Antibody substitutions against a tRNA-binding protein

The target is a tRNA-binding protein from the Terrabacteria group: MGATSEDFQRLDIRVGKIVEVGELAQARKPSYRLTIDFGPLGRRRSVAAAKTNYGRDDLLNRQVVCVFNLPPRRVAGVLSEVLVLAATEADGTLRLLRPDTEAELGSQIT

The starting Fv, numbered sequentially along each chain: VH: QVQLVQSGAEVKKPGASVKVSCKAFGYTFEKYIMHWVRQAPGQGLEWVGWINPDLGVTNYAQKFQGRVTMTRDTSISTAYMELSRLRSDDTAVYYCARQRIGSTAPDIWGQGTMVTVSS VL: DIQMTQSPSSVSASVGDRVTIACRASESVVYGFNWYQQRPGKAPQLLIYAADYLYSGVPSRFSGSGSGTDFTLTINSLQPEDFATYYCQQKGGGKLTFGGGTKLEIK

A model of the two together, with the target as the first chain:
């Protein structure tokens, strides 16, 4: 069975901007602790397995696309509140998603 | 237990082909990239290429383009590397090594397969 | 393609010594920089990944550091089993590149 339009509409997917990047020791995958600004929706923390492909300077102030309404998870002692979306390339490389032109923070993905 | 078990040593003449197998145990074969890396006697490590076992997509080092073919059989969790038009400087131990999605490091390596090319 | 220069090519040391091995990339590498140990006659074994993460089961006397183009592997208090060859490795553009290796020999 394929997903329906209603299945997609249940996901709350938003544009945010990374405003803090911190180290996350002892994570199973090489990861950063992120603080992401969603404008009117406030800030959220996330843990993203982006360290092998992105340095701190590549991430700071970058817009990202996140799933906003998943249950929070605790990863290596840090509460991860949103899921940062990435494409997975054939060689296993993760590529973060962002708007092609800067979007207003908190904008919904439809 | 996670491991990669490779086929046995091969002796070939120049101009022949060799096909090395790498059978995976203890993990979901399709969820990891498989690299092939060789090491000539007394020399360092040289990357040959990789295969994505799920997609069947490959990427080969330029030096081997046109002479190497990497394939897999997911039903028996086995990857293959075939090298054609062998020459004496292809004499090396050939390793398979898996890489987890989102990583850059092969983490589990096979025991190696010695391929000797001599006239 | 990125060139990986490893130094020294060999080093002699005694059990209990601290050893540092360097690797330099010709271009900046994000944290996809890794270290391997290879004992004579054996396959390489992953020691350090993402510049400074210890792989599972690797003793804490091993540590990695560095960013950009310059990376180091440090072994504190060498043990007899540490006498081996060490390789750095990076992945970029869907390709792997290994350093030339550093042979660590008993003095």
């Amino acid at each position: 069975m394929g997903a329906t339009s209603e299945d997609f509409q249940r996901l709350d997917i938003r544009v945010g901007k990374i405003v803090e990047v911190g180290e996350l020791a002892q994570a199973r995958k090489p990861s950063y602790r992120l603080t992401i600004d969603f404008g009117p929706l406030g800030r959220r923390r996330s843990v993203a397995a982006a360290k092998t492909n992105y340095g701190r300077d590549d991430l700071l102030n970058r817009q990202v696309v996140c799933v906003f309404n998943l249950p929070p998870r605790r990863v290596a002692g840090v509460l991860s509140e949103v899921l940062v979306l990435a494409a997975t390339e054939a060689d296993g490389t993760l590529r973060l998603l962002r708007p092609d032109t800067e979007a207003e923070l908190g904008s919904q993905i439809t | 237990q996670v491991q990669l078990v490779q086929s046995g040593a091969e002796v070939k003449k120049p101009g022949a082909s060799v096909k090395v197998s790498c059978k995976a145990f203890g993990y979901t074969f399709e969820k990891y990239i498989m690299h092939w890396v060789r090491q000539a006697p007394g020399q360092g490590l040289e990357w040959v290429g990789w295969i994505n076992p799920d997609l069947g997509v490959t990427n080969y080092a330029q030096k081997f383009q046109g002479r190497v073919t990497m394939t897999r059989d997911t039903s028996i969790s086995t990857a293959y590397m075939e090298l054609s038009r062998l020459r004496s400087d292809d004499t090396a131990v050939y390793y398979c090594a898996r890489q987890r999605i989102g990583s850059t490091a092969p983490d589990i390596w096979g025991q190696g397969t010695m391929v000797t090319v001599s006239s | 393609d990125i060139q990986m220069t490893q130094s020294p090519s060999s080093v002699s040391a005694s059990v209990g010594d601290r050893v540092t091995i360097a690797c330099r990339a010709s271009e900046s590498v994000v944290y996809g920089f890794n270290w391997y140990q290879q004992r004579p006659g054996k396959a390489p074994q992953l020691l350090i990944y993402a510049a400074d993460y210890l792989y599972s089961g690797v003793p804490s006397r091993f540590s990695g550091s560095g960013s950009g183009t310059d990376f180091t592997l440090t072994i504190n208090s060498l043990q007899p089993e540490d006498f081996a060859t060490y390789y750095c490795q990076q992945k970029g553009g869907g390709k792997l590149t290994f350093g030339g290796g550093t042979k660590l020999e008993i003095k």

All structures and binding effects here are computed, and none has been tested experimentally.

1. Problem: VL K91H replaces a CDR-L3 lysine that forms a salt bridge with target D91 and hydrogen-bonds to its backbone. Is predicted binding stronger or weaker? Solution: Much weaker, so the starting design remains the template, the best so far. No reliable pose emerges, but histidine is probably too short and too weakly charged to replace lysine.

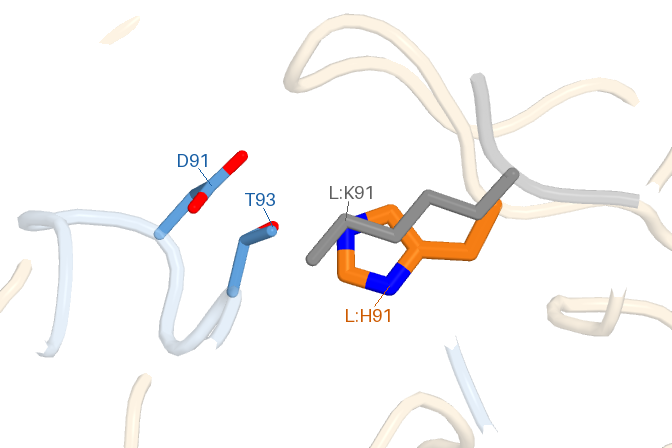
VL K91H near target D91 and T93, with the old side chain gray, the new one orange and target residues blue. Each close-up shows one of several predicted models, with close polar atoms joined by dashes; the description keeps to bonds found in a majority of the models.

2. Problem: VH R100D reverses a positive charge in CDR-H3 close to target K29. Should this variant bind worse than the template? Solution: No, it is predicted to bind better and becomes the template. The aspartate forms salt bridges with target R28 and K29, and the VH I101 backbone gains a hydrogen bond to that lysine. Repulsion has apparently become attraction.

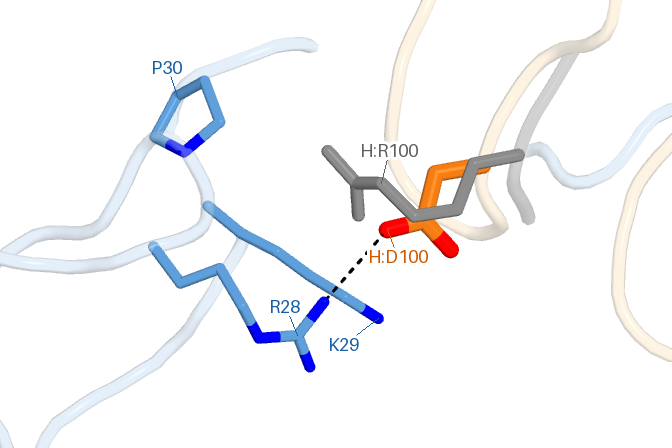
VH R100D with target R28, K29 and P30.

3. Problem: VL Y31F/Y53V alters a CDR-L1 tyrosine lying against target K51, T52 and G55, and a CDR-L2 tyrosine touching target L24, A25, P30 and K51. What's the verdict? Solution: Unfavourable, with weaker predicted binding. Phenylalanine rests on target T52 and Y54, while valine only grazes target K51. The hydrogen bond to the target L24 backbone and the salt bridge from VL D52 to target K51 disappear, plausibly explaining the decline.

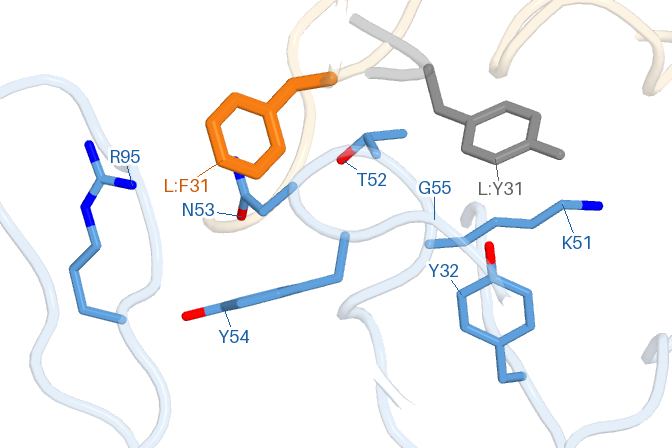
VL Y31F with target K51, T52, Y54 and G55.

4. Problem: VH D100I removes the CDR-H3 aspartate paired with target R28 and K29. Does this improve or worsen binding? Solution: It worsens predicted binding. Isoleucine merely brushes target R28, and VH I101 loses its hydrogen bond to target K29. A nonpolar side chain seems a poorer partner for this basic loop.

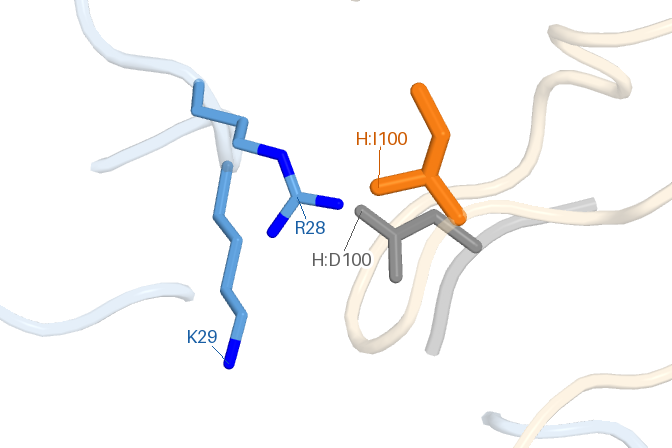
VH D100I with target R28 and K29.

5. Problem: VH T104S/VL Y31H changes a CDR-H3 threonine touching target T52 and the CDR-L1 tyrosine against target K51, T52 and G55. Stronger or weaker? Solution: Stronger in the prediction, making this the template. Serine scarcely reaches target T52, but histidine hydrogen-bonds to the target K51 backbone, and the main chains of VL H31 and G32 bond with that of target T52. Closer backbone pairing may explain the gain, though neither substitution is tested alone.

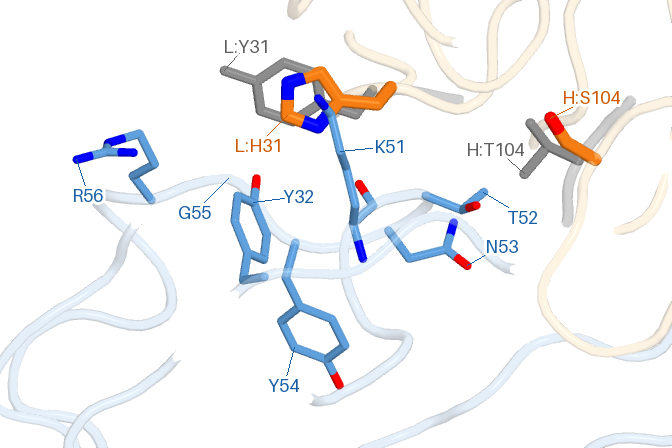
VH T104S/VL Y31H with target K51, T52 and neighbours.

6. Problem: VL G32S adds a side chain where CDR-L1 pairs with the target T52 backbone. Should we expect worse binding? Solution: No, better binding is predicted, and the template takes the serine. The backbone bond persists, while target R28 gains a hydrogen bond from VH Y32 and lies near the like-charged VH R98. The local contacts do not explain the gain.

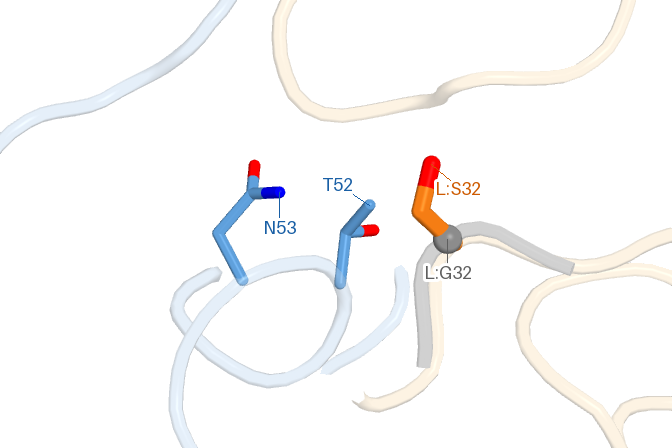
VL G32S with target T52 and N53.

7. Problem: VH K31D reverses a CDR-H1 charge that has no lasting target contact. What's the verdict? Solution: Unfavourable, as modelled binding weakens. The aspartate finds no partner either. VL S32 gains hydrogen bonds to target T52 and N53, but those from VH Y32 to target R28 and VL Y49 to target A27 vanish, suggesting an indirect effect.

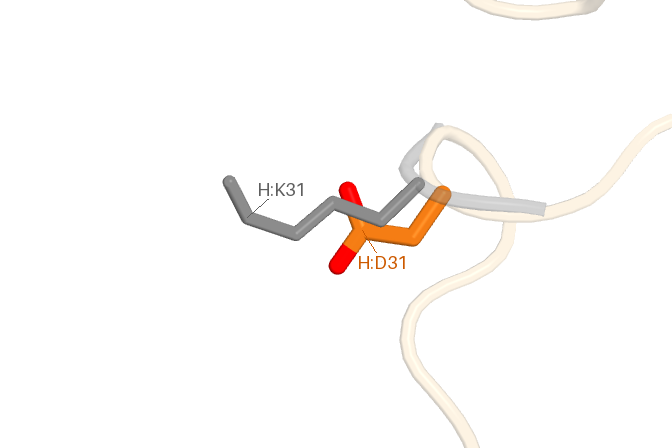
VH K31D, with no target residue near enough to draw.

8. Problem: VH R98Q/VL A50T replaces a CDR-H3 arginine near target R28 and a CDR-L2 alanine against target P30. Does binding improve or worsen? Solution: It is predicted to worsen. Glutamine removes the like-charge pairing, and threonine touches target P30 and K51. However, VH Y32 loses its bond to target R28 and VL Y53 leaves target A27, which may outweigh those changes.

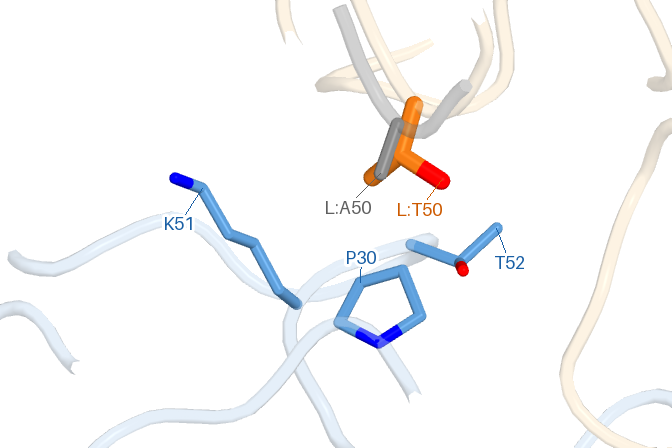
VL A50T with target P30, K51 and T52.

9. Problem: VH I33Y/VL H31R changes a CDR-H1 isoleucine against target D91 and the CDR-L1 histidine bonded to the backbone of target K51 and T52. Stronger or weaker? Solution: Predicted binding is far weaker. The pose is too uncertain to assign contacts, although either larger side chain could crowd the interface.

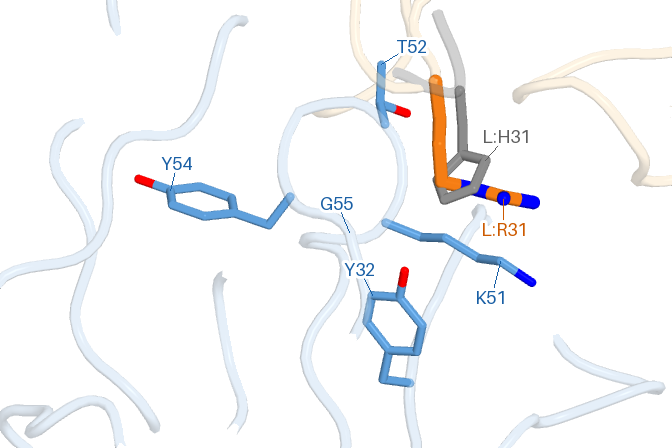
VL H31R with target Y32, K51 and T52.

10. Problem: VL Y53L/G92K replaces the CDR-L2 tyrosine, now bonded to the backbone of target L24 and S31 and touching target A27, P30 and K51, and a CDR-L3 glycine without stable contacts. Should this bind worse than the template? Solution: No, it is expected to bind better, and both substitutions are carried forward. Leucine nestles against target A25, P30 and K51, while lysine stays free. VH S103 now touches target P30, and VL H31 hydrogen-bonds to target Y32. The fit may be closer, but the credit cannot be divided.

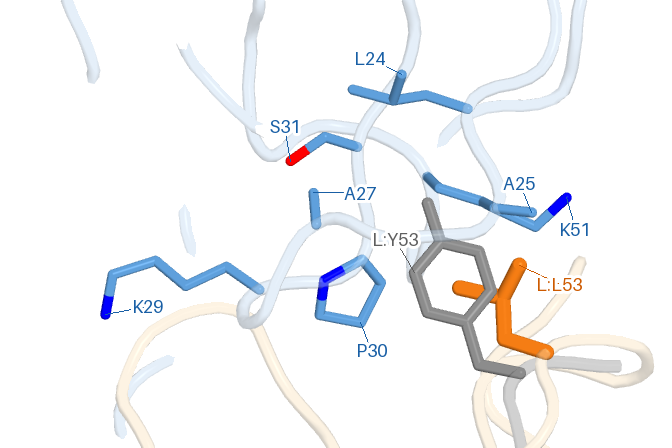
VL Y53L with target L24, A25, P30 and K51.

11. Problem: VL V30W/H31Q alters CDR-L1, where valine touches target N53 and Y54 and histidine bonds to target Y32, K51 and T52. What's the verdict? Solution: Very unfavourable, with much weaker predicted binding. Tryptophan meets target N53 and R95, while glutamine only skims target K51 and T52. Losing the histidine's hydrogen bonds probably matters, and the bulky tryptophan may contribute.

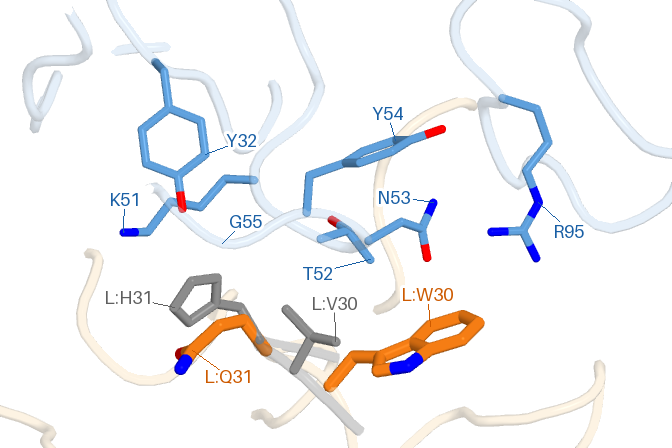
VL V30W/H31Q with target K51, T52, N53, Y54 and R95.

12. Problem: VH I101L/G102Q alters CDR-H3, where isoleucine lies against target T88, G92 and L94, and the pair's backbone bonds to target K29, T52 and G92. Does this help or hurt? Solution: It greatly hurts predicted binding. The new residues reach only target K29, leucine just faintly, and VH D100 loses its salt bridges. The loop may lack room for glutamine or need isoleucine's shape.

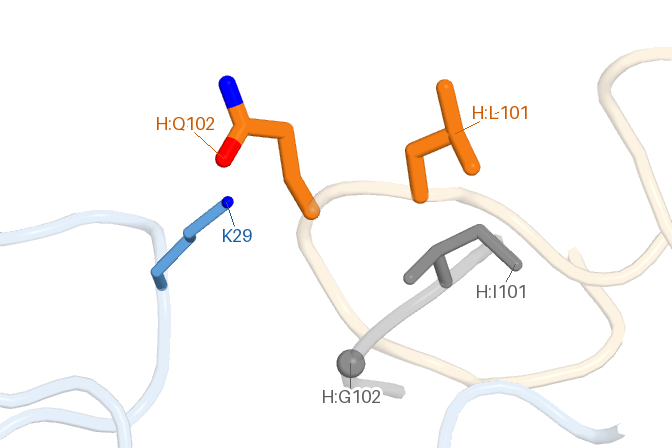
VH I101L/G102Q with target K29, the old binder overlaid on the new pose.

13. Problem: VH L55M/VL K91R changes a CDR-H2 leucine against target A90 and the CDR-L3 lysine paired with target D91. Stronger or weaker? Solution: Weaker, as modelled. Methionine still touches target A90. Arginine keeps the salt bridge but trades the hydrogen bond to the target D91 backbone for one to target T93. Charge alone may be insufficient, although methionine could share the blame.

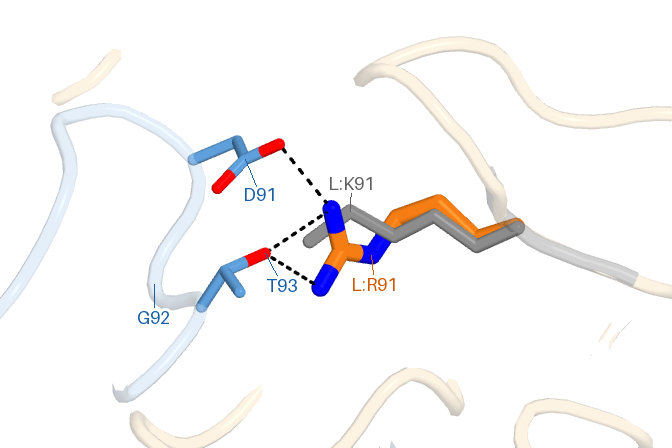
VL K91R with target D91, G92 and T93.

14. Problem: VH V57I enlarges a CDR-H2 valine resting on target A90. Should it bind worse? Solution: No, predicted binding is about the same, and the template keeps valine. Isoleucine makes the same contact, so its extra carbon seems to add little.

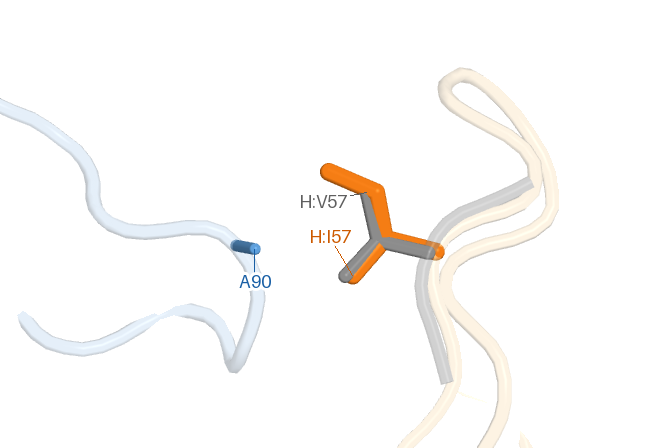
VH V57I with target A90.

15. Problem: VL H31N/G93R replaces the CDR-L1 histidine bonded to target Y32, K51 and T52, and a CDR-L3 glycine with no regular partner. What's the verdict? Solution: Neutral in the prediction, so the template stands. Arginine makes no lasting contact, and VH D100 loses its salt bridge to target R28. Asparagine reproduces the histidine's contacts, which probably explains the tolerance.

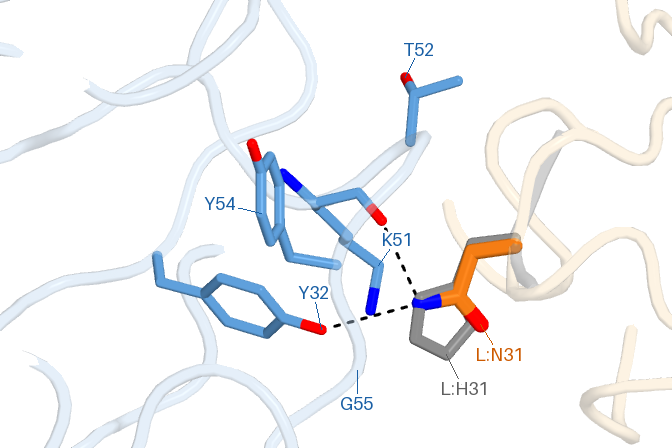
VL H31N with target Y32, K51 and T52.

16. Problem: VH S104E replaces a CDR-H3 serine that lightly touches target T52. Does binding improve or worsen? Solution: It worsens in the model. Glutamate contacts target T52 and G92 and hydrogen-bonds to target N53. However, VH D100 and I101 lose their bonds to target K29, and the isoleucine leaves target T88. The longer, charged side chain probably displaces the loop.

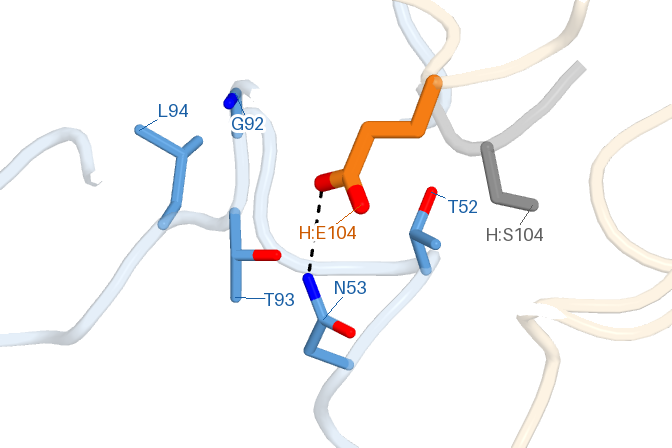
VH S104E with target T52, N53 and G92.

17. Problem: VH P53A replaces a CDR-H2 proline with no persistent target contact. Stronger or weaker? Solution: Neither, as predicted binding is about equal, and proline stays. Alanine is likewise unengaged, which may be why little changes, although VH D100 loses its salt bridge to target R28.

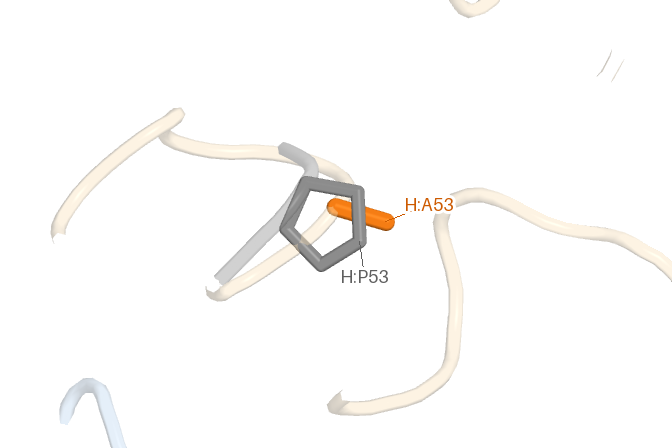
VH P53A, with no target residue near enough to draw.

18. Problem: VH L55I/D100G changes the CDR-H2 leucine on target A90 and the CDR-H3 aspartate paired with target R28 and K29. Should this bind worse than the template? Solution: Yes, far worse by prediction. Isoleucine hardly reaches target A90, glycine offers no salt bridges, and VH I101 loses contacts with target K29, T88 and G92. Glycine probably loosens the loop, though its effect is not isolated.

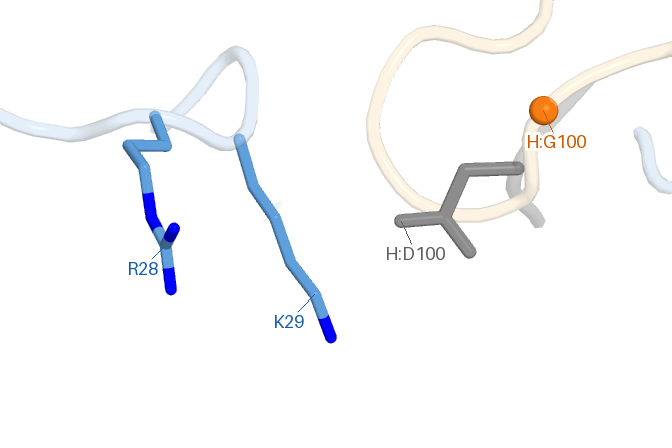
VH D100G with target R28 and K29.

The best design carries VH R100D/T104S and VL Y31H/G32S/Y53L/G92K, has a confidently modelled interface and is predicted to bind far better than the start: VH: QVQLVQSGAEVKKPGASVKVSCKAFGYTFEKYIMHWVRQAPGQGLEWVGWINPDLGVTNYAQKFQGRVTMTRDTSISTAYMELSRLRSDDTAVYYCARQDIGSSAPDIWGQGTMVTVSS VL: DIQMTQSPSSVSASVGDRVTIACRASESVVHSFNWYQQRPGKAPQLLIYAADLLYSGVPSRFSGSGSGTDFTLTINSLQPEDFATYYCQQKKGGKLTFGGGTKLEIK

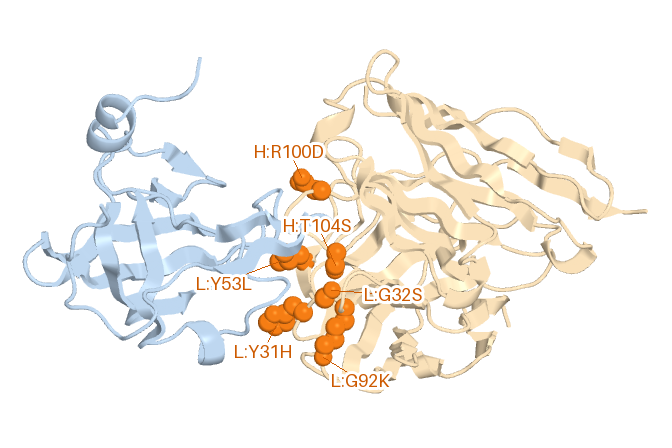
The final complex, with the target pale blue, the binder pale orange and side chains that differ from the start as orange spheres.

The predictions favour aspartate at VH 100, facing target R28 and K29. The lysine seems the more important partner, since the bridge to the arginine can lapse at little cost. They also favour lysine at VL 91 against target D91, with VH I33, W50, L55 and V57 packing around target A90 and D91, and VH N52 and Q99 bonding to that stretch of backbone.

Around target T52, the models prefer compact residues that allow backbone hydrogen bonds: histidine or perhaps asparagine at VL 31, serine at VL 32 and VH 104, and glycine at VH 102, with VH I101 lying against target T88, G92 and L94. Leucine at VL 53 appears to suit the patch around target P30, though it is tested only alongside VL G92K.

The predictions argue against removing the acid at VH 100, putting histidine at VL 91, or adding acids at VH 31 or 104. Paired substitutions also warn against extra bulk at VH 33 and 102 or VL 30, and against long, flexible side chains at VL 31.